Substitutions in a minibinder against a Dyella HigA antidote protein

The binder covers a surface formed by the target's extended N-terminal segment, neighbouring helices and a short glycine-containing loop. The target is a HigA family addiction module antidote protein from Dyella, possibly just one domain of it.

Target sequence: MIKNPVHPGLILQEDVLAPLELTVTTAAERLGVSRVALSRVLNGRAGISSELAIRLEKAGAGKAETWVKLQADYDLAIARKTSIRNVHPLAA

Starting binder, 89 residues: MSKEEKRKARIRKKIKLKILKKKLKEFKKLAKKYADTEFGEDILETYNLMKETLKEAKKSDDPKEVTRYYFTFLVLRRHMIVSLKNSLQ

This is the structural model for those sequences.
């Protein structure tokens, strides 16, 4: 099980923006989001929302389901590193 | 689309598919290398998603859809490679 998945923002930068030679400003304009919002995602300070995943899909940058999956995998890995206590089986 | 645009789109599709096929073969080697590790299930799942994505890209005659599958494949691939490297350190 992958325990330290990469933040999807790095993948967006390296597989989408960089190969297309897009600046953060130009990419934000084409995706219809603010530059600040996109920058936070690319720097790993915010997750890829379902809305952003759909915008990426409409812009031709992969399927929304793929981006949502990558973000969910990251979020789950982070959550697994926290101490979660007081949980008992649902089946008696 | 004009006839010329359709011809260019088919050429671009062939180039993209050639890239994806090569990267799929390389990734299969990675999946075999780590098959019996704690990472094996996740890597195999990614390999199967990449394989299905390539299959869908081959079927499509819509240049926008082909591009979407192309990026889907590359995104799945890099995410697993980098995440695996992070987890091995």
């Amino acid at each position: 099980m992958i325990k330290n998945p990469v933040h999807p923002g790095l993948i967006l930068q390296e597989d989408v923006l960089a190969p297309l030679e897009l600046t953060v400003t130009t990419a934000a304009e084409r995706l219809g989001v603010s530059r600040v919002a996109l920058s936070r995602v690319l720097n790993g300070r915010a997750g890829i929302s379902s809305e952003l995943a759909i915008r990426l899909e409409k812009a031709g940058a992969g399927k929304a389901e793929t981006w949502v999956k990558l973000q969910a995998d990251y979020d789950l890995a982070i959550a697994r590193k926290t101490s979660i206590r007081n949980v008992h089986p649902l089946a008696a | 689309m004009s006839k010329e645009e359709k011809r260019k789109a088919r050429i671009r599709k062939k180039i993209k598919l050639k890239i994806l096929k090569k990267k799929l073969k390389e990734f299969k080697k990675l999946a075999k290398k780590y098959a019996d590790t704690e990472f094996g299930e996740d890597i195999l799942e990614t390999y199967n998603l990449m394989k299905e994505t390539l299959k869908e890209a081959k079927k499509s005659d819509d240049p926008k859809e082909v591009t979407r599958y192309y990026f889907t494949f590359l995104v799945l691939r890099r995410h697993m490679i980098v995440s695996l490297k992070n987890s091995l350190q």

The binder's third helix provides most of the contacts, while its second helix and the preceding loop meet the target's N-terminus. All structures and binding changes here are computed, not measured in the lab. Every substitution is in the binder, and each variant is built on and compared with the current lead, initially the starting design.

1. The first variant is Glu38→Met/Leu84→Phe. Glu38, in the binder's loop, forms a backbone hydrogen bond with target Met1 and a salt bridge with Lys3, while Leu84 in the third helix rests on target Ile2. Bearing these substitutions, the binder is predicted to bind far less strongly. Met38 keeps the backbone bond without the salt bridge, and Phe84 only grazes Ile2. This pair alone cannot tell us how the cost divides.

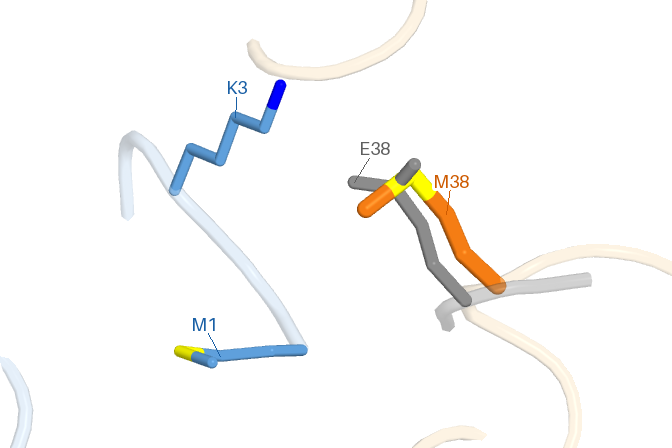
Glu38→Met beside target Met1 and Lys3, with the old side chain gray, the new one orange and target residues blue. The close-ups each come from a single predicted structure, whose polar contacts are dashed; the text goes by what most predictions agree on, which may be fewer bonds.

2. Next comes Arg78→Lys/Met80→Val, in the third helix. Arg78 lies against target Ile11, Glu14 and Asp15, forming a salt bridge with the last, and Met80 touches target Ile2. For this variant, the modelled interface binds worse. Lys78 preserves the salt bridge but leaves Glu14, and both Val80 and binder Leu84 fall back from Ile2. Either shorter side chain could be responsible.

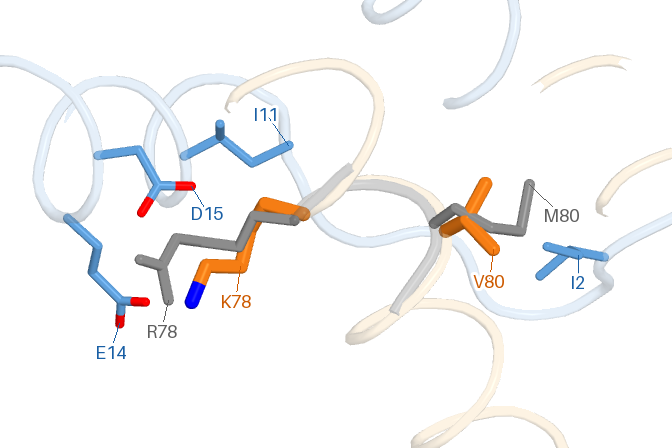
Arg78→Lys/Met80→Val with target Ile2, Ile11, Glu14 and Asp15.

3. Leu49→Ile alters a second-helix residue that just brushes target Lys69. Our calculations indicate that it is essentially neutral toward complex formation. Ile49 has no persistent contact with the target, suggesting that little depends on this peripheral position.

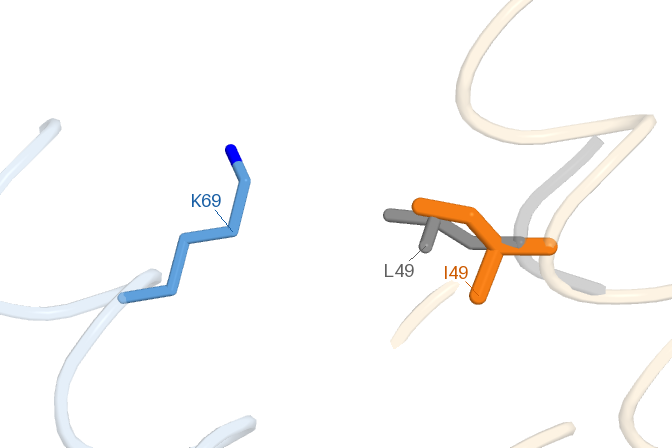
Leu49→Ile near target Lys69.

4. Arg68→Met replaces a third-helix arginine that leans on target Glu57 without forming a salt bridge. With this substitution, the binder is predicted to bind more strongly, and the variant becomes the current lead. Met68 settles on the target loop at Gly60, Gly62 and Lys63, and binder Tyr69 and Thr72 now pack against Lys63 too. A flexible, uncharged side chain probably suits the exposed glycine backbone and avoids placing positive charge beside the lysine.

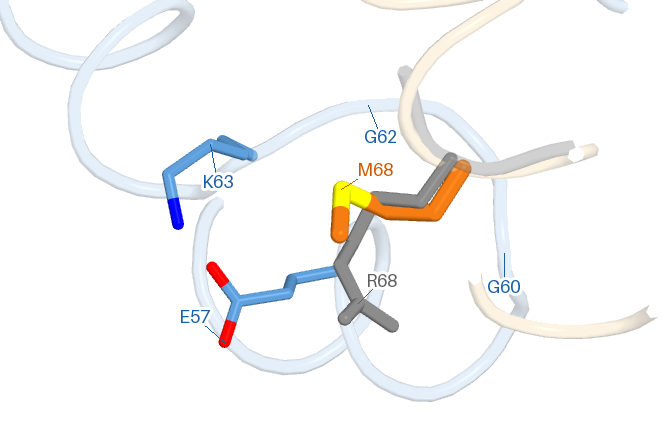
Arg68→Met with target Glu57, Gly60, Gly62 and Lys63.

5. In Thr67→Ser/Val75→Ile, also in the third helix, the threonine hardly reaches target Gly60, while the valine sits against hydrophobic target Ile11, Trp67 and Leu70. The computed interface binds much as before, so Arg68→Met alone is carried forward. Ser67 hydrogen-bonds to the Gly60 backbone, and Ile75 retains Ile11 and Trp67 but not Leu70. Small gains and losses may cancel.

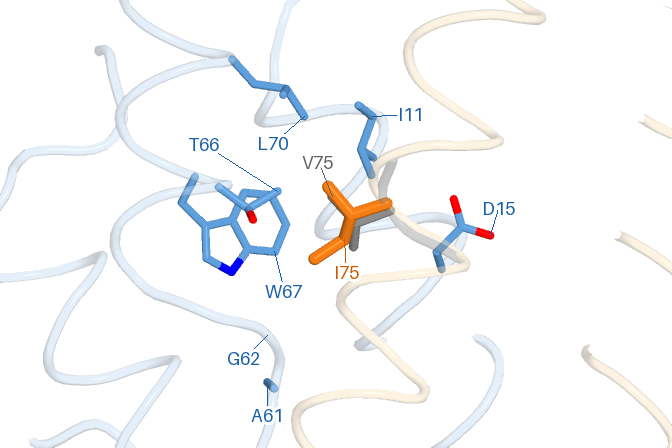
Val75→Ile among target residues including Ile11, Trp67 and Leu70.

6. Val75→Lys/Ser87→Leu changes that same valine and, near the binder's C-terminus, a serine that hydrogen-bonds to the backbone of target Lys3 and Asn4. The calculations indicate that the pair strongly disfavors complex formation. No reliable bound arrangement emerges, so there are no new contacts to interpret. Burying a charge in a hydrophobic patch and removing a hydrogen-bonding hydroxyl are both plausible causes.

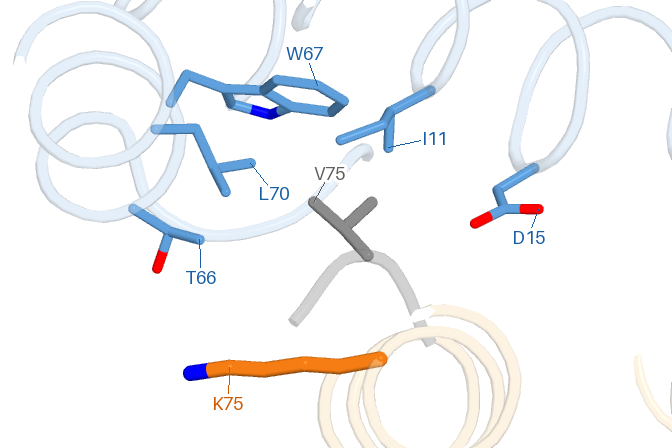
Val75→Lys with target Ile11, Asp15, Thr66, Trp67 and Leu70.

7. Leu49→Gln/Ser87→Thr involves the leucine that, in the current lead, lies against target Lys69, and the serine bonded to the target's N-terminal backbone. Bearing both, the binder is expected to bind with about the same strength. Gln49 makes only glancing contact, and Thr87 keeps the bond to Asn4 but not Lys3. Retaining a hydroxyl may be enough to hold this end in place.

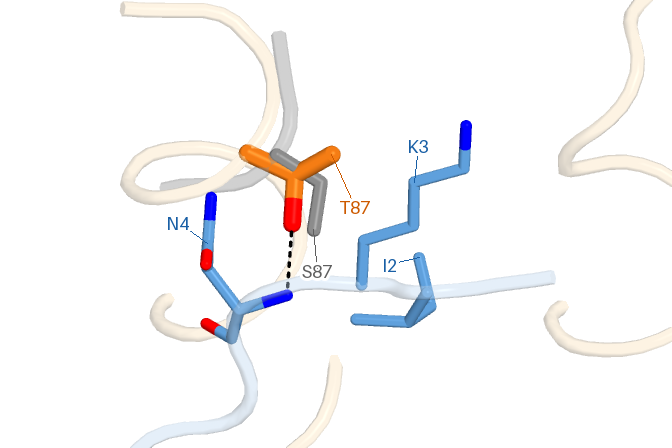
Ser87→Thr beside target Ile2, Lys3 and Asn4.

8. Glu45→Asn/Val82→Phe alters a second-helix residue on the fringe of target Lys69 and a third-helix residue resting on target Val6. For this variant, the interface is predicted to bind worse. Asn45 loses touch with the target, while Phe82 spreads across Val6, Leu10, Ile11 and Glu14. Binder contacts with target Met1 and Leu70 slip elsewhere. The ring may disturb the helix's seating, though losing an acid near Lys69 could also matter.

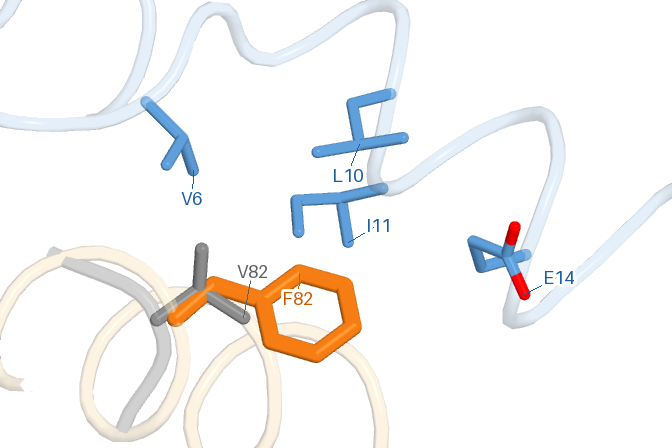
Val82→Phe against target Val6, Leu10, Ile11 and Glu14.

9. Lys8→Arg falls in the first helix, where the lysine has no lasting contact with the target. It is computed to be roughly neutral toward complex formation. The arginine also stays clear and keeps the same charge. The contact between binder Val75 and target Leu70 disappears even with this remote change, so it is probably marginal.

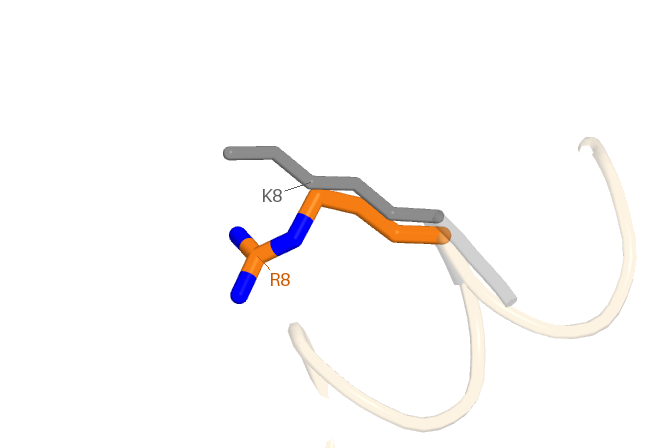
Lys8→Arg, with no target residue close enough to draw.

10. Phe39→Tyr/Phe71→Tyr adds a hydroxyl to each of two rings. Phe39, in the second helix, covers target Met1 and Ile2, and Phe71, in the third, meets target Asp15, Val16, Leu20 and Ala61. With both tyrosines, the binder is predicted to bind more strongly, and this becomes the current lead. The rings keep their hydrophobic partners, Tyr71 leaves Asp15, and binder His79 gains a hydrogen bond to the target Val6 backbone. Tyrosine may suit partly exposed sites, but the contacts do not clearly explain the gain or assign it to either ring.

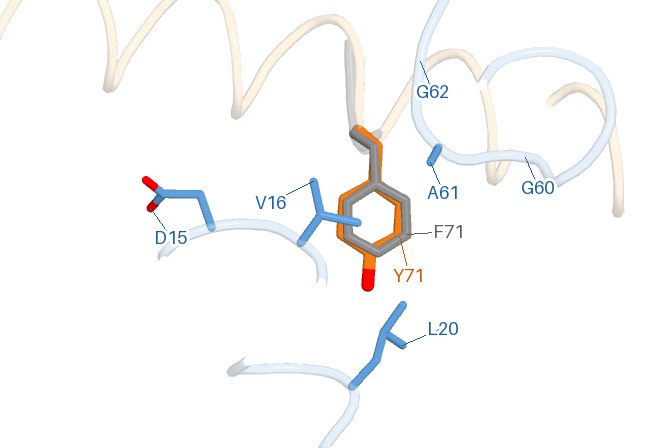
Phe71→Tyr with target residues including Asp15, Val16, Leu20 and Ala61.

11. Tyr39→Leu/Thr67→Asn replaces the ring over target Met1 and Ile2 and the threonine at the edge of target Gly60. The modelled interface binds worse. Asn67 remains peripheral, Leu39 reaches only Ile2, and hydrogen bonds from binder Glu38, Asp42 and His79 to the target's N-terminal backbone are lost. The ring may help seat that segment, although its removal is not tested alone.

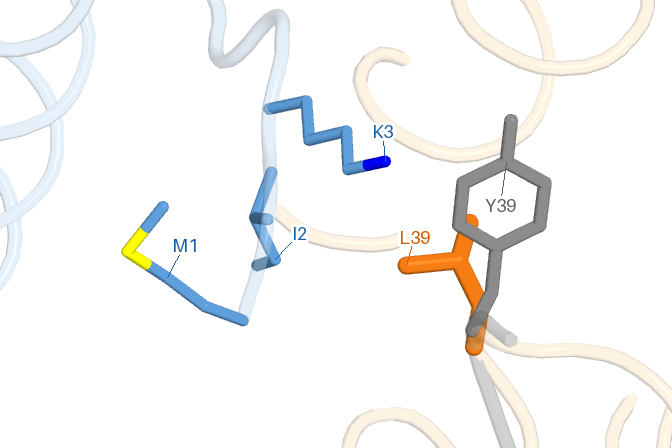
Tyr39→Leu beside target Met1, Ile2 and Lys3.

12. Ser87→Ala removes the hydroxyl facing the backbone of target Lys3 and Asn4. Our calculations indicate that this disfavors complex formation. Ala87 loses those hydrogen bonds and merely brushes target Ile2, and binder Glu38 lets go of Met1 and Lys3. A polar side chain here seems to help anchor the target's N-terminus.

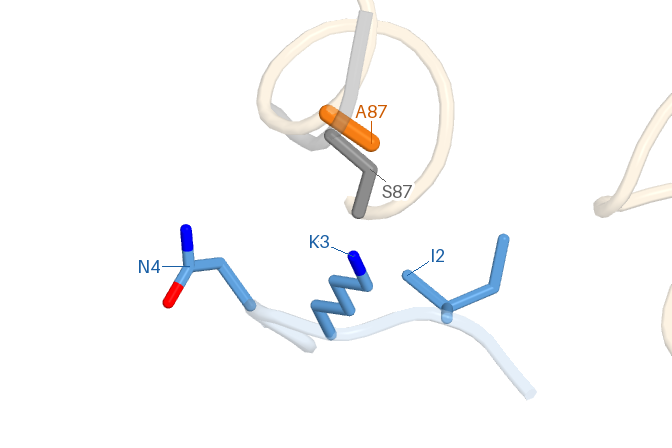
Ser87→Ala with target Ile2, Lys3 and Asn4.

13. Thr72→Gln lengthens a third-helix residue that hydrogen-bonds to the backbone of target Lys63 and nestles against Lys63 and Thr66. Bearing this substitution, the binder is predicted to bind less strongly. Gln72 keeps its hold on Lys63 but trades packing against Thr66 for a hydrogen bond. The compact threonine probably fits better, and a flexible glutamine costs more to immobilize.

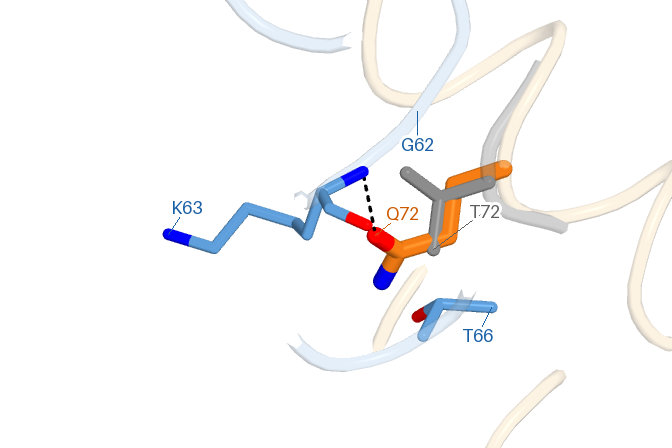
Thr72→Gln with target Gly62, Lys63 and Thr66.

14. Glu38→Thr returns to the loop residue that pairs with the backbone of target Met1 and the charge of Lys3. For this variant, the computed interface binds about as well. Thr38 keeps the backbone bond and gives up the salt bridge, which therefore appears dispensable.

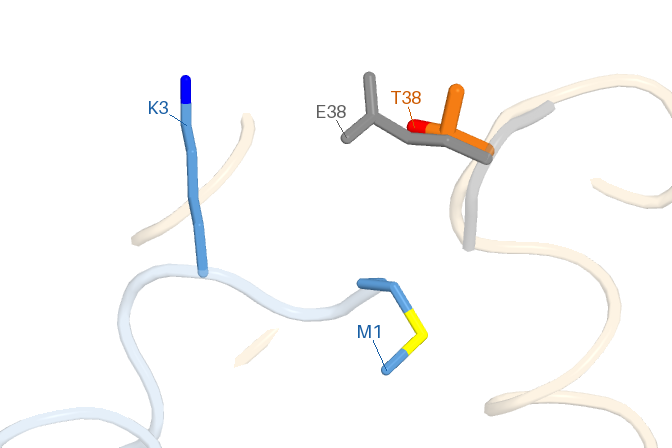
Glu38→Thr beside target Met1 and Lys3.

15. Ser83→Thr adds a methyl group to a third-helix serine that sits against target Pro5 and hydrogen-bonds to the Val6 backbone. The calculations indicate that it strongly disfavors complex formation. Thr83 keeps both interactions and also touches target Ile2, but binder Leu84 loses Ile2 and His79 loses its bond to Val6. The branched side chain probably crowds a tight space.

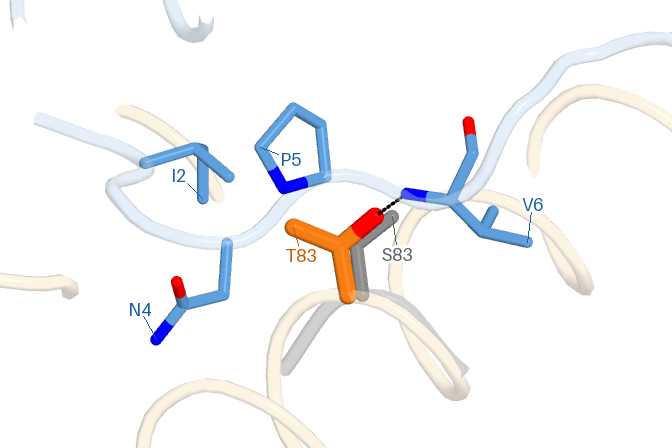
Ser83→Thr among target Ile2, Asn4, Pro5 and Val6.

16. Leu84→Phe now appears alone, replacing the leucine on target Ile2. With it, the binder is expected to bind less strongly. Phe84 again makes little contact with Ile2, suggesting that the rigid ring cannot follow the leucine's fit. This may account for part of the first variant's larger predicted loss.

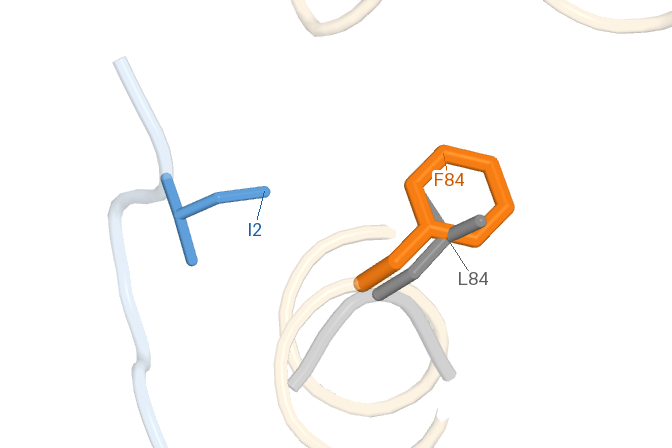
Leu84→Phe next to target Ile2.

17. Ser83→Ala trims the serine that meets target Pro5 and the Val6 backbone. The interface is predicted to bind about the same. Ala83 loses the hydrogen bond and only skims target Ile2, Asn4 and Pro5, while binder His79 picks up target Asp73. Set beside the threonine result, this suggests that small size matters more here than the hydroxyl.

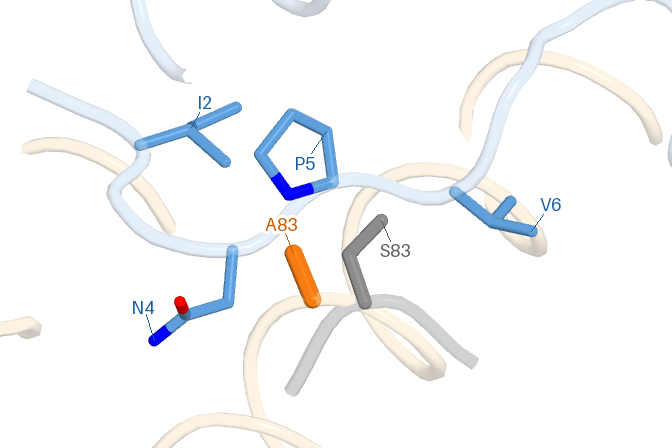
Ser83→Ala among target Ile2, Asn4, Pro5 and Val6.

18. Ser87→Asp puts a carboxylate where the serine bonds to the backbone of target Lys3 and Asn4. Our calculations indicate that it favors complex formation, making this the current lead. Asp87 keeps those bonds, adds one to the Asn4 side chain and packs against target Ile2 and Lys3. Binder Asn86 also bonds to the Asn4 backbone. A carboxylate is a good acceptor for exposed amide NH groups, which likely explains the gain.

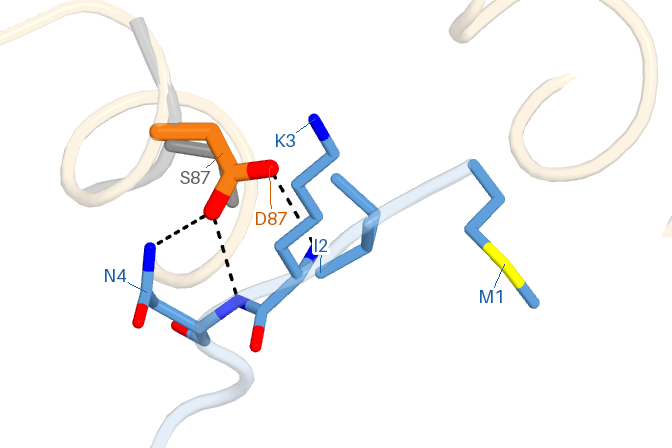
Ser87→Asp with target Met1, Ile2, Lys3 and Asn4.

The best design overall carries Phe39→Tyr/Arg68→Met/Phe71→Tyr/Ser87→Asp. It is predicted to bind far better than the starting design, with a confidently modelled interface.

Final binder: MSKEEKRKARIRKKIKLKILKKKLKEFKKLAKKYADTEYGEDILETYNLMKETLKEAKKSDDPKEVTMYYYTFLVLRRHMIVSLKNDLQ

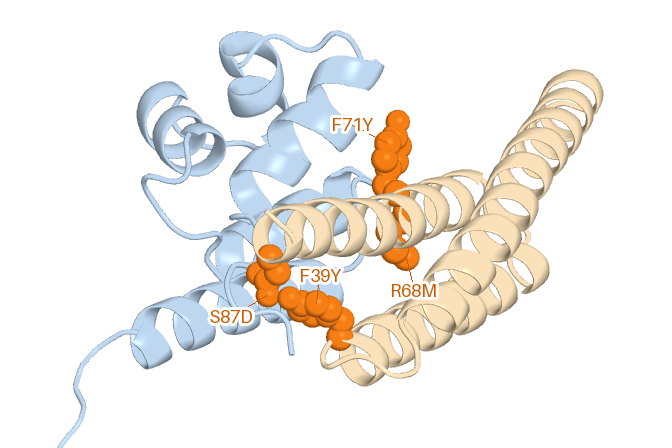
The whole final complex, with the target pale blue, the binder pale orange and side chains that differ from the start as orange spheres.

The predictions favor a binder that holds the target's N-terminal segment by both backbone and side chains. Binder positions 38, 42, 83, 86 and 87 supply the hydrogen bonds, with aspartate the best residue tried at 87. Position 83 should stay small, as serine or alanine. Binder Tyr39, Met80 and Leu84 surround target Ile2, and leucine is preferred to phenylalanine at 84.

Further along the third helix, the favored arrangement has a modest aliphatic residue at 75 against target Ile11 and Trp67, His79 and Val82 against target Val6, and Arg78 paired with target Asp15. Tyrosine at 71 covers target Val16, Leu20 and Ala61, though its benefit is seen only together with Tyr39. The target loop from Gly60 to Lys63 is best matched by uncharged methionine at 68 and compact threonine at 72. Binder positions 8 and 49 and the side chain at 38 appear more forgiving.

The predictions argue against threonine at 83, alanine at 87 and glutamine at 72. Lysine at 75, leucine at 39 or 87, phenylalanine at 82 and shorter residues at 78 or 80 are also suspect, although each is tested only in a pair. Added contacts alone are a poor guide on this surface, where close fit and well-placed hydrogen bonds appear to count for more.